# Side-chain replacements in a minibinder against a Streptomyces protein

The target is a sulfatase-modifying factor enzyme domain-containing protein from Streptomyces, possibly a single domain of it.

Target sequence: MGGNSWWQIGPYDADPAVAFRRAQADELAEDDRGFPDRTIEELWKSEDWAEYIFTGGTATVLDQIRTVDATAPEDGPYMRPLTREEVRAWCPHGKPTAAEWEAALRADDDLYPDRGLGRCTPLFEGGEPTRIGYWGVTAD

Starting minibinder, 63 residues: LKELTRFLLKILFKDFIKKKKKSKNFEFNESVIEEFFKFAKPFMKVVKKVEKILKKKSKKKNQ

Co-folded model of the target and the binder:
Amino acid sequence: MGGNSWWQIGPYDADPAVAFRRAQADELAEDDRGFPDRTIEELWKSEDWAEYIFTGGTATVLDQIRTVDATAPEDGPYMRPLTREEVRAWCPHGKPTAAEWEAALRADDDLYPDRGLGRCTPLFEGGEPTRIGYWGVTAD
Amino acid sequence: LKELTRFLLKILFKDFIKKKKKSKNFEFNESVIEEFFKFAKPFMKVVKKVEKILKKKSKKKNQ
Repeated sequence: MGGNSWWQIGPYDADPAVAFRRAQADELAEDDRGFPDRTIEELWKSEDWAEYIFTGGTATVLDQIRTVDATAPEDGPYMRPLTREEVRAWCPHGKPTAAEWEAALRADDDLYPDRGLGRCTPLFEGGEPTRIGYWGVTAD
Repeated sequence: LKELTRFLLKILFKDFIKKKKKSKNFEFNESVIEEFFKFAKPFMKVVKKVEKILKKKSKKKNQ
């Protein structure tokens, strides 16, 4: 696929927006790229940050501005949770483990979105959601 | 192709922002970012098509 495909796992929250922002904060806190003490909101108000993302990206959850509804069109640099139907297309029982999700990503390039977009889904252990899988493709 | 794509996206972004800054009331925000993504989408689709063509030629040569 074009750009760099990437994936990562973040902490679970029933609210995808909360979980996504937490994953971004964790990523930014461990980042050595020189983004000192700016919030996610401050970064996305910066022309320099947007240029960096659109001309290369970080190949992390930092590449998307915010979550959108699972049924939203993929028309911007947003993080979209998959619908139940989409998950069941590669995981018929509907509650993928991290291992099942990773295997699906390796098996099917069509699970990746177009450039600059991100997708996510809860990951299950013992029938309970415990983490969220994020994946996407860089813009370059 | 990746280095060329990166270079052209940089030019497209800078040119897009330059045109937007001609407005006295310009403010960089999420709406501007959405507009740029829509503006750049045809270019990204062309790159994807070119990448598929190159991948197809590589498979033919390897057979």

All structures and effects described here come from calculation, and none has been measured in an experiment.

## Design 1: M44H

M44H, in the binder's second helix, is predicted to strengthen binding. Histidine lies against target R115, as methionine does. Elsewhere, binder L9 reaches target A139 and binder F37 reaches target G116, while binder K10 leaves target E51. The benefit may come from this small resettling of the interface. H44 enters the parent sequence, the best so far and the basis for the next design.

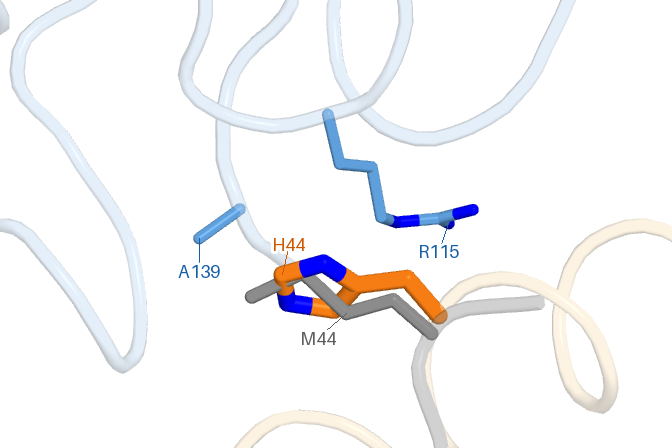
M44H beside target R115 and A139, with the old side chain gray, the new one orange and the target residues blue. Only one of the repeated predictions is pictured each time, with dashes for its possible hydrogen bonds; only those that persist from model to model count as bonds in the text.

## Design 2: F37H

Replacing binder F37 with histidine leaves predicted binding essentially unchanged. From the second helix, the smaller ring still covers target D75, G76, P77 and L117 and gives up only G116, so this patch appears to accept a more polar ring. The parent sequence keeps F37.

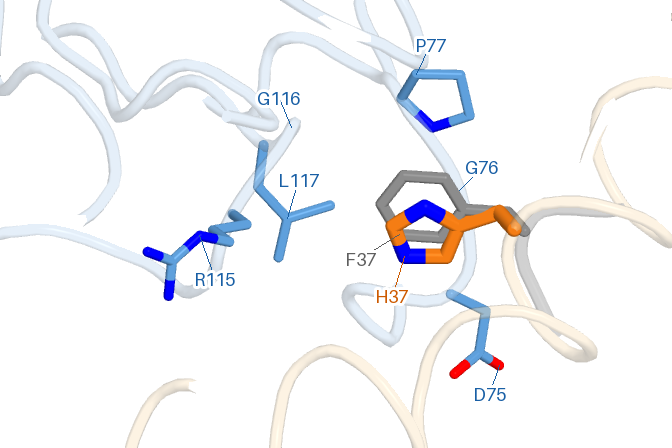
F37H with target D75, G76, P77, R115, G116 and L117.

## Design 3: H44Y and K48M

The calculation disfavors H44Y combined with K48M, both in the second helix. Tyrosine stays against target R115, touches A139 and hydrogen-bonds to the target backbone at F54. Methionine, however, loses the salt bridge from binder K48 to target D114 and finds no lasting partner. The missing charge pair is a plausible cause, although the bulkier tyrosine could also contribute. Neither replacement is kept.

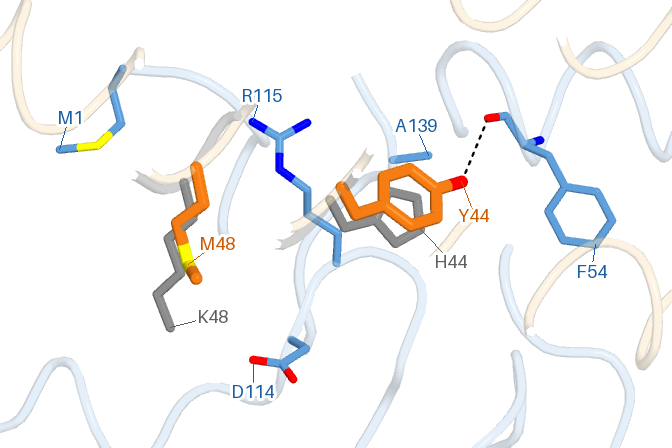
H44Y and K48M with target M1, F54, D114, R115 and A139.

## Design 4: K2R and A40I

Together, K2R in the first helix and A40I in the second are predicted to strengthen binding. Arginine preserves the hydrogen bond to target N4 and turns a simple contact with target D140 into a salt bridge. Isoleucine reaches target F54, where alanine has no stable contact. Binder F37 also meets F54, and binder K38 meets target D75.

Better charge pairing and fuller burial of an aromatic ring could each help, and this design does not separate them. Both replacements join the parent sequence.

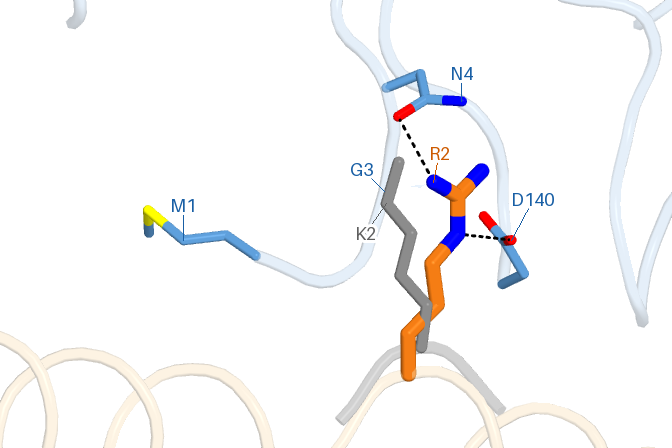
K2R with target M1, G3, N4 and D140.

## Design 5: L9Y and F28D

L9Y with F28D is strongly disfavored by the calculation. In the parent sequence, L9 of the first helix rests on target T55 and D140, and F28, in the loop between the helices, lies across target K45, S46, E47 and A50. The variant cannot be placed reliably on the target, so its contacts are unknown. Exchanging a broad ring for a negative charge near target E47 may be costly, as may enlarging residue 9. The pair is dropped.

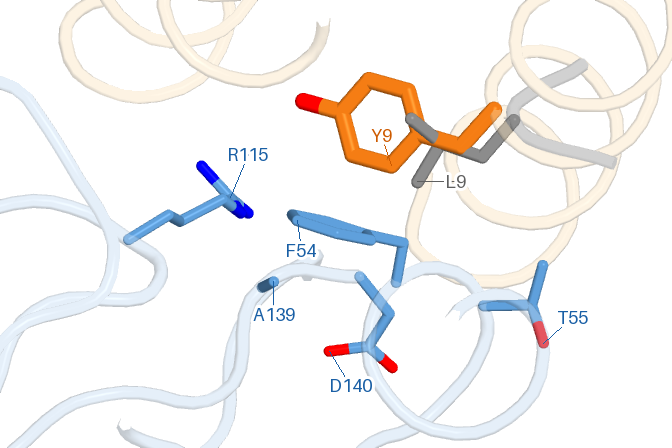
L9Y with target F54, T55, R115, A139 and D140.

## Design 6: F26Y and F37Y

The binder replacements F26Y and F37Y make no appreciable difference to predicted binding. Loop residue F26 only grazes target E47, whereas Y26 hydrogen-bonds to it. Y37 retains most of the phenylalanine's packing and bonds to the backbone of target R115, while binder R2 loses its bond to target N4. The new hydrogen bonds may do little more than replace bonds to water. The parent sequence stands.

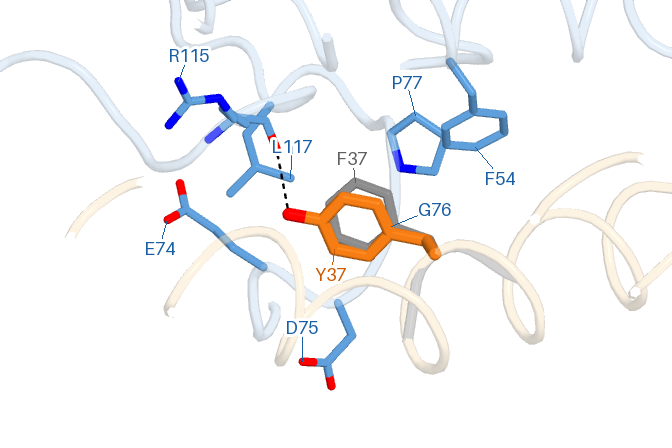
F37Y with target F54, D75, G76, P77, R115 and L117.

## Design 7: L9N

On its own, L9N is predicted to weaken binding greatly. Leucine's packing against target T55 and D140 gives way to hydrogen bonds with the target backbone at F54 and A139. Despite some new contacts along the first helix, binder I40 leaves target F54, and binder R2 and H44 lose their hydrogen bonds to target N4 and A139, respectively. Polar bonds apparently cannot substitute for leucine's nonpolar fit, which may also position its neighbors. L9 stays.

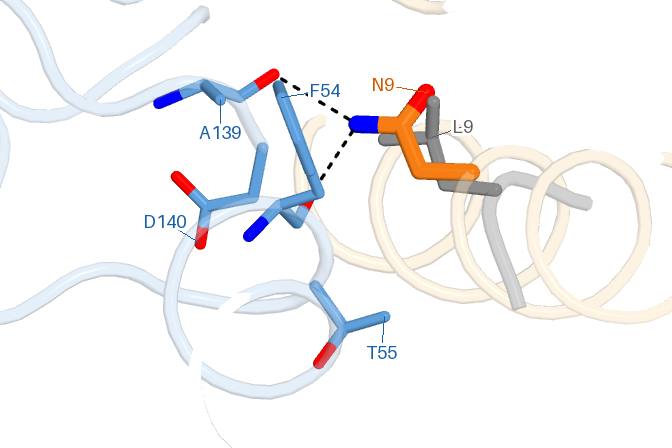
L9N with target F54, T55, A139 and D140.

## Design 8: R6Y and V47Q

The calculation favors R6Y paired with V47Q. In the first helix, tyrosine gives up arginine's salt bridge to target D140 and rests on target T55. In the second, valine scarcely reaches target R115, but the longer glutamine lies against M1 and R115 and hydrogen-bonds to the target backbone at M1 and D140. Binder V50 also meets target M1, while binder E51 loses its bond to target G2.

An amide suits exposed backbone groups, though the gain could come from either replacement. Both are carried forward.

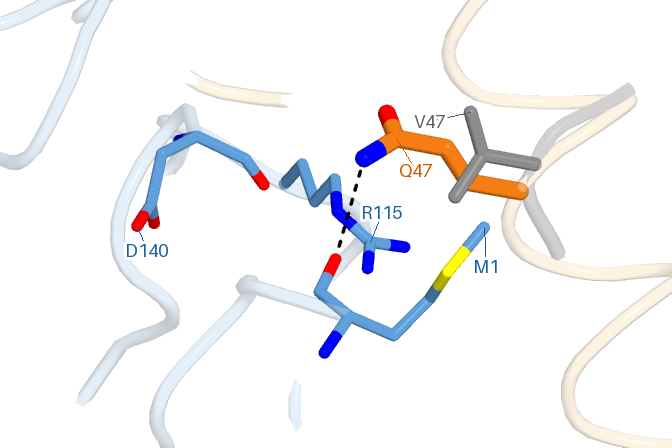
V47Q with target M1, R115 and D140.

## Design 9: E34Q and F37H

With E34Q and F37H in the second helix, predicted binding stays level with the parent sequence. Glutamine moves the hydrogen bond of residue 34 from target Y78 to D75, and binder K41 loses its salt bridge to that aspartate. Histidine keeps the ring's contacts except target G116. Gains and losses seem to balance, and neither replacement is adopted.

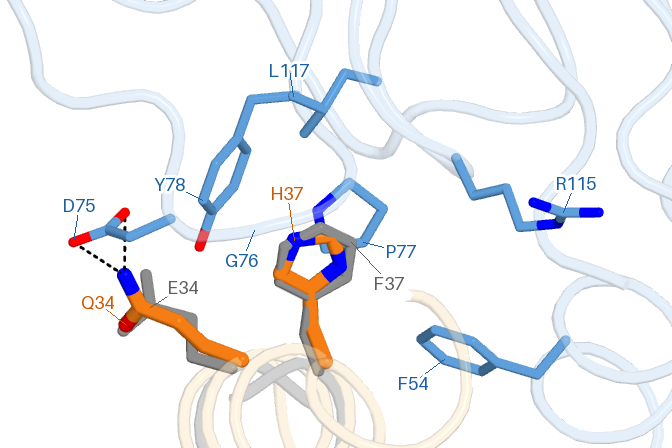
E34Q and F37H with target F54, D75, P77, Y78 and L117.

## Design 10: I33T and E51D

Introducing I33T and E51D into the binder's second helix is predicted to weaken binding. Isoleucine sits in a hydrophobic patch of target W44, F54, I65 and P77, of which the smaller, polar threonine reaches only F54 and I65. Aspartate maintains the salt bridge to target R115 but no longer touches target M1. Lost packing at either site could explain the result, and the pair is discarded.

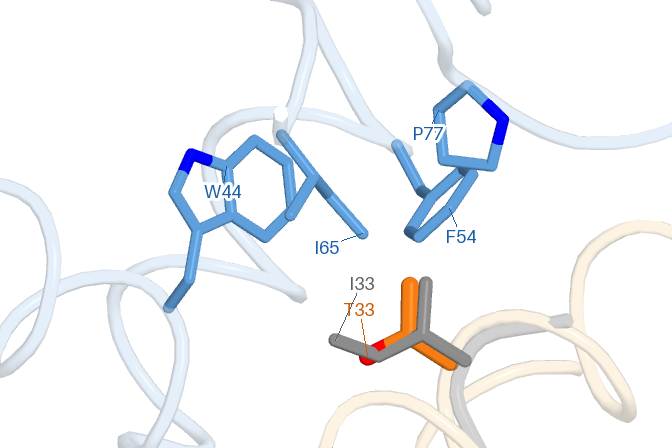
I33T with target W44, F54, I65 and P77.

## Design 11: E34Q

E34Q alone is neutral in the calculation. Glutamine still leans on target Y78 but hydrogen-bonds to target D75, and the salt bridge from binder K41 to D75 again disappears. That exchange therefore needs no change at binder position 37, and it looks like an even trade. The parent sequence retains E34.

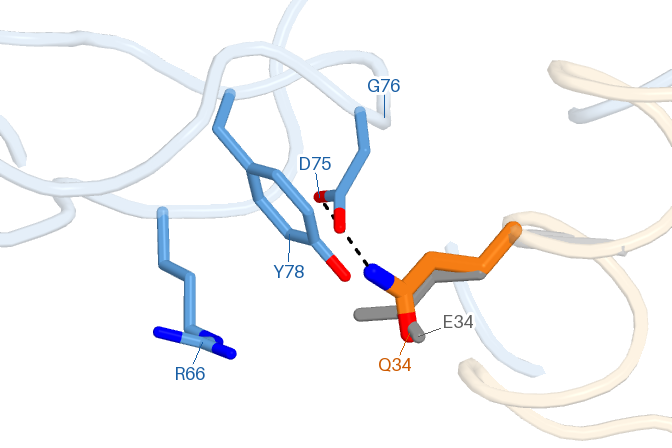
E34Q with target R66, D75, G76 and Y78.

## Design 12: F37H

F37H, now made in the parent sequence carrying R2, Y6, I40, H44 and Q47, is neither favored nor disfavored. Histidine covers target F54, D75, G76, P77 and L117 but misses G116, and binder I40 slips off target F54. Neither lost contact appears essential in this setting. F37 remains.

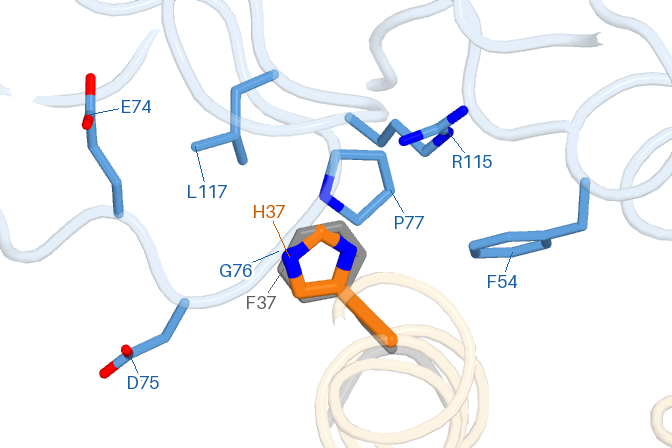
F37H with target F54, E74, D75, G76, P77, R115 and L117.

## Design 13: F28Y and H44W

A large loss of binding is predicted for F28Y with H44W. Tyrosine stays on target K45, S46 and E47 but loses A50. Tryptophan preserves histidine's contacts and adds packing against target F54 and A139. Meanwhile, binder I40 leaves F54 and binder Q47 loses its hydrogen bonds to the target backbone at M1 and D140.

The large indole may make its contacts at its neighbors' expense, although the loop replacement could share the cost. Neither is kept.

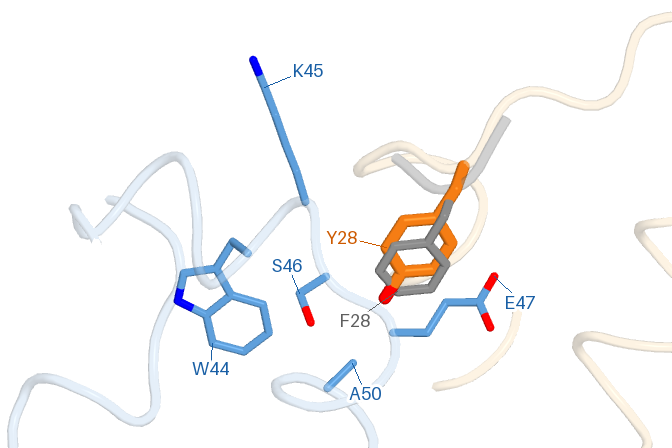
F28Y with target W44, K45, S46, E47 and A50.

## Design 14: L9K and E30L

The calculation heavily disfavors L9K together with E30L. Lysine bonds to the target backbone at A139 and D140, but brings a positive charge close to target R115. Early in the second helix, leucine keeps only the contact with target I65, forfeiting glutamate's salt bridge to R66 and hydrogen bond to Y78. Binder F37, I40 and Q47 lose contacts too. Repulsion at one site probably compounds lost attraction at the other, and the parent sequence is unchanged.

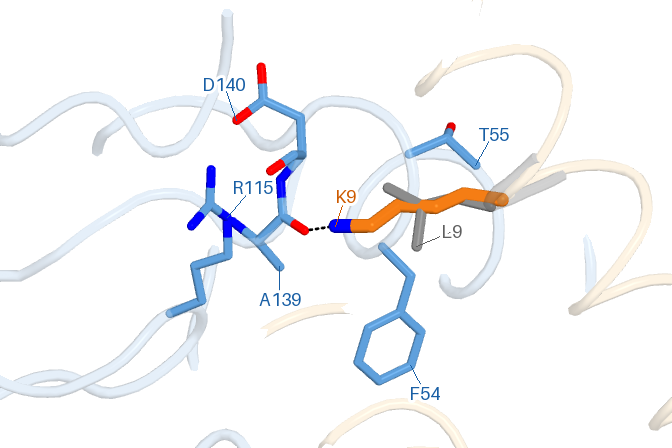
L9K with target F54, T55, R115, A139 and D140.

## Design 15: I33V and E34Q

Predicted binding holds steady with I33V and E34Q. Valine reaches target W44, F54, I65 and P77, just as isoleucine does. Glutamine shifts from target Y78 to D75, which again loses its salt bridge with binder K41. Valine resembles threonine in size, so the contrast with design 10 suggests that nonpolar character matters more than length at position 33, though each design has a second replacement. Neither change is carried forward.

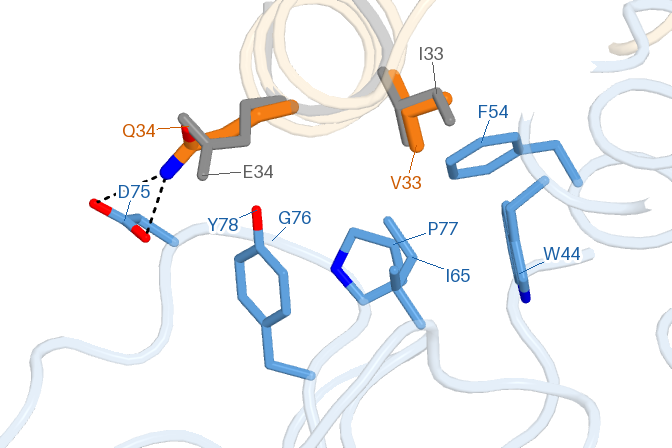
I33V and E34Q with target W44, F54, I65, D75, P77 and Y78.

## Design 16: L9Y and E30K

L9Y plus E30K is predicted to weaken binding. Tyrosine touches target T55 and D140, like leucine. Lysine stays against target I65 but loses the links to R66 and Y78, and the salt bridge between binder K41 and target D75 also goes. Reversing the charge that pairs with R66 is a likely contributor.

The penalty is milder than in design 5, which shares L9Y, hinting that F28D does much of the damage there. The pair is set aside.

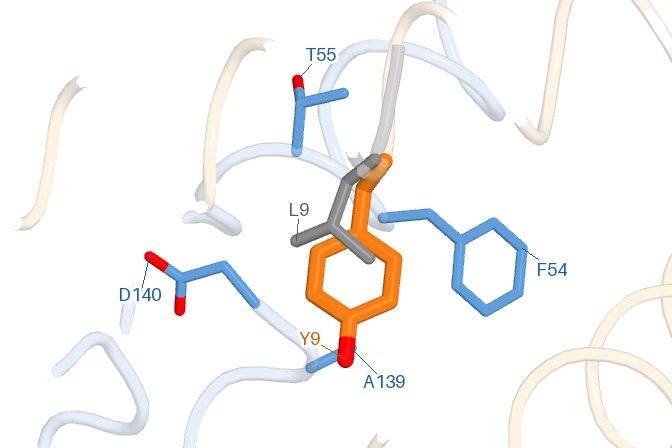
L9Y with target F54, T55, A139 and D140.

## Design 17: K10R and K38L

The calculation is indifferent to K10R with K38L. In the first helix, arginine forms a salt bridge with target E51, which lysine merely touches. In the second, leucine takes over lysine's contact with target D75. The new charge pair may add little because binder K14 already pairs with that glutamate, or the two replacements may offset each other. Both lysines stay.

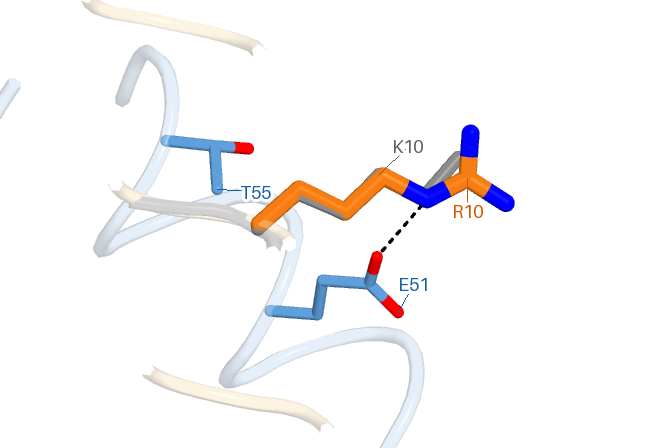
K10R with target E51 and T55.

## Design 18: I33V and F37H

Combining I33V and F37H leaves predicted binding about where it is. Valine maintains the packing on target W44, F54, I65 and P77, and histidine loses only target G116. Both sites seem to tolerate a slightly smaller side chain at once, provided much the same surface stays covered. The parent sequence is retained.

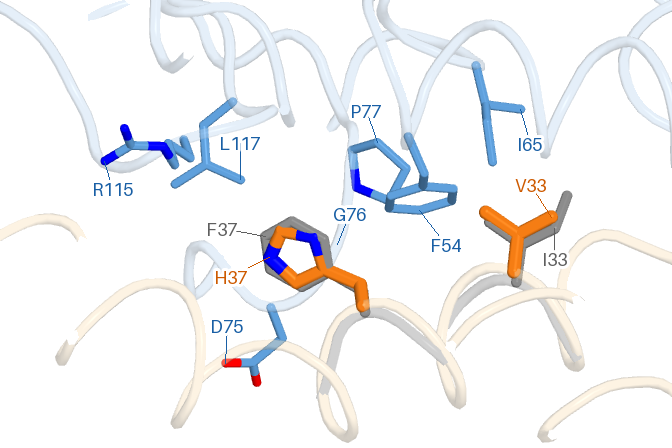
I33V and F37H with target F54, I65, D75, G76, P77 and L117.

## The resulting sequence

Design 8 is the best overall. It carries K2R, R6Y, A40I, M44H and V47Q, has a confidently modelled interface, and is strongly favored over the starting minibinder by the calculation.

Final sequence: LRELTYFLLKILFKDFIKKKKKSKNFEFNESVIEEFFKFIKPFHKVQKKVEKILKKKSKKKNQ

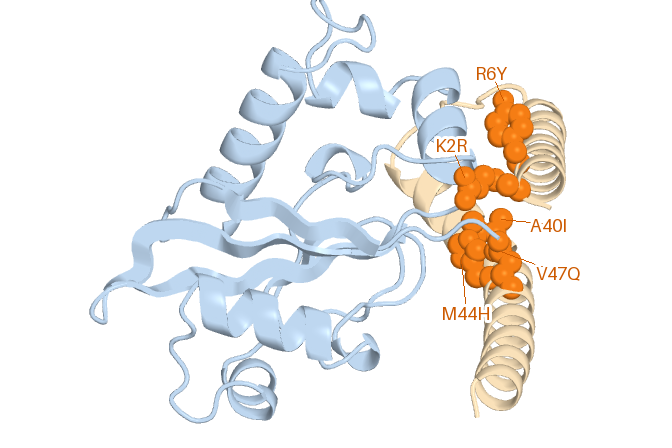
The whole final complex, with the target pale blue, the binder pale orange and the side chains that differ from the start as orange spheres.

## What this target wants from a binder

The predictions favor a nonpolar center around target F54 and T55. Leucine is preferred at binder position 9, where asparagine alone is very costly and designs containing lysine or tyrosine also fall behind. Position 33 suits isoleucine or valine against target W44, F54, I65 and P77. Position 37 accepts phenylalanine, histidine or tyrosine, and binder F36 and I40 add cover over target F54. Phenylalanine is the safest choice at loop position 28, although its alternatives appear only alongside other replacements.

Around this center, the favored designs match the target's charges, with binder E30 facing target R66 and Y78, and binder K48 facing target D114. Histidine is favored at binder position 44, beside target R115. Binder R2 pairs with target D140, Y6 rests on target T55, and Q47 bonds to the target backbone, but their benefits are seen only in pairs: R2 with I40, and Y6 with Q47. The replacements tried at binder positions 10, 26, 34 and 38 leave predicted binding about the same.

The calculations argue most directly against a small polar residue at position 9. Paired replacements also caution against threonine at 33, larger rings at 44, and removing the charges at 30 or 48. An added hydrogen bond or salt bridge is not enough to predict stronger binding, particularly when it comes at the cost of packing or of a neighbor's contacts.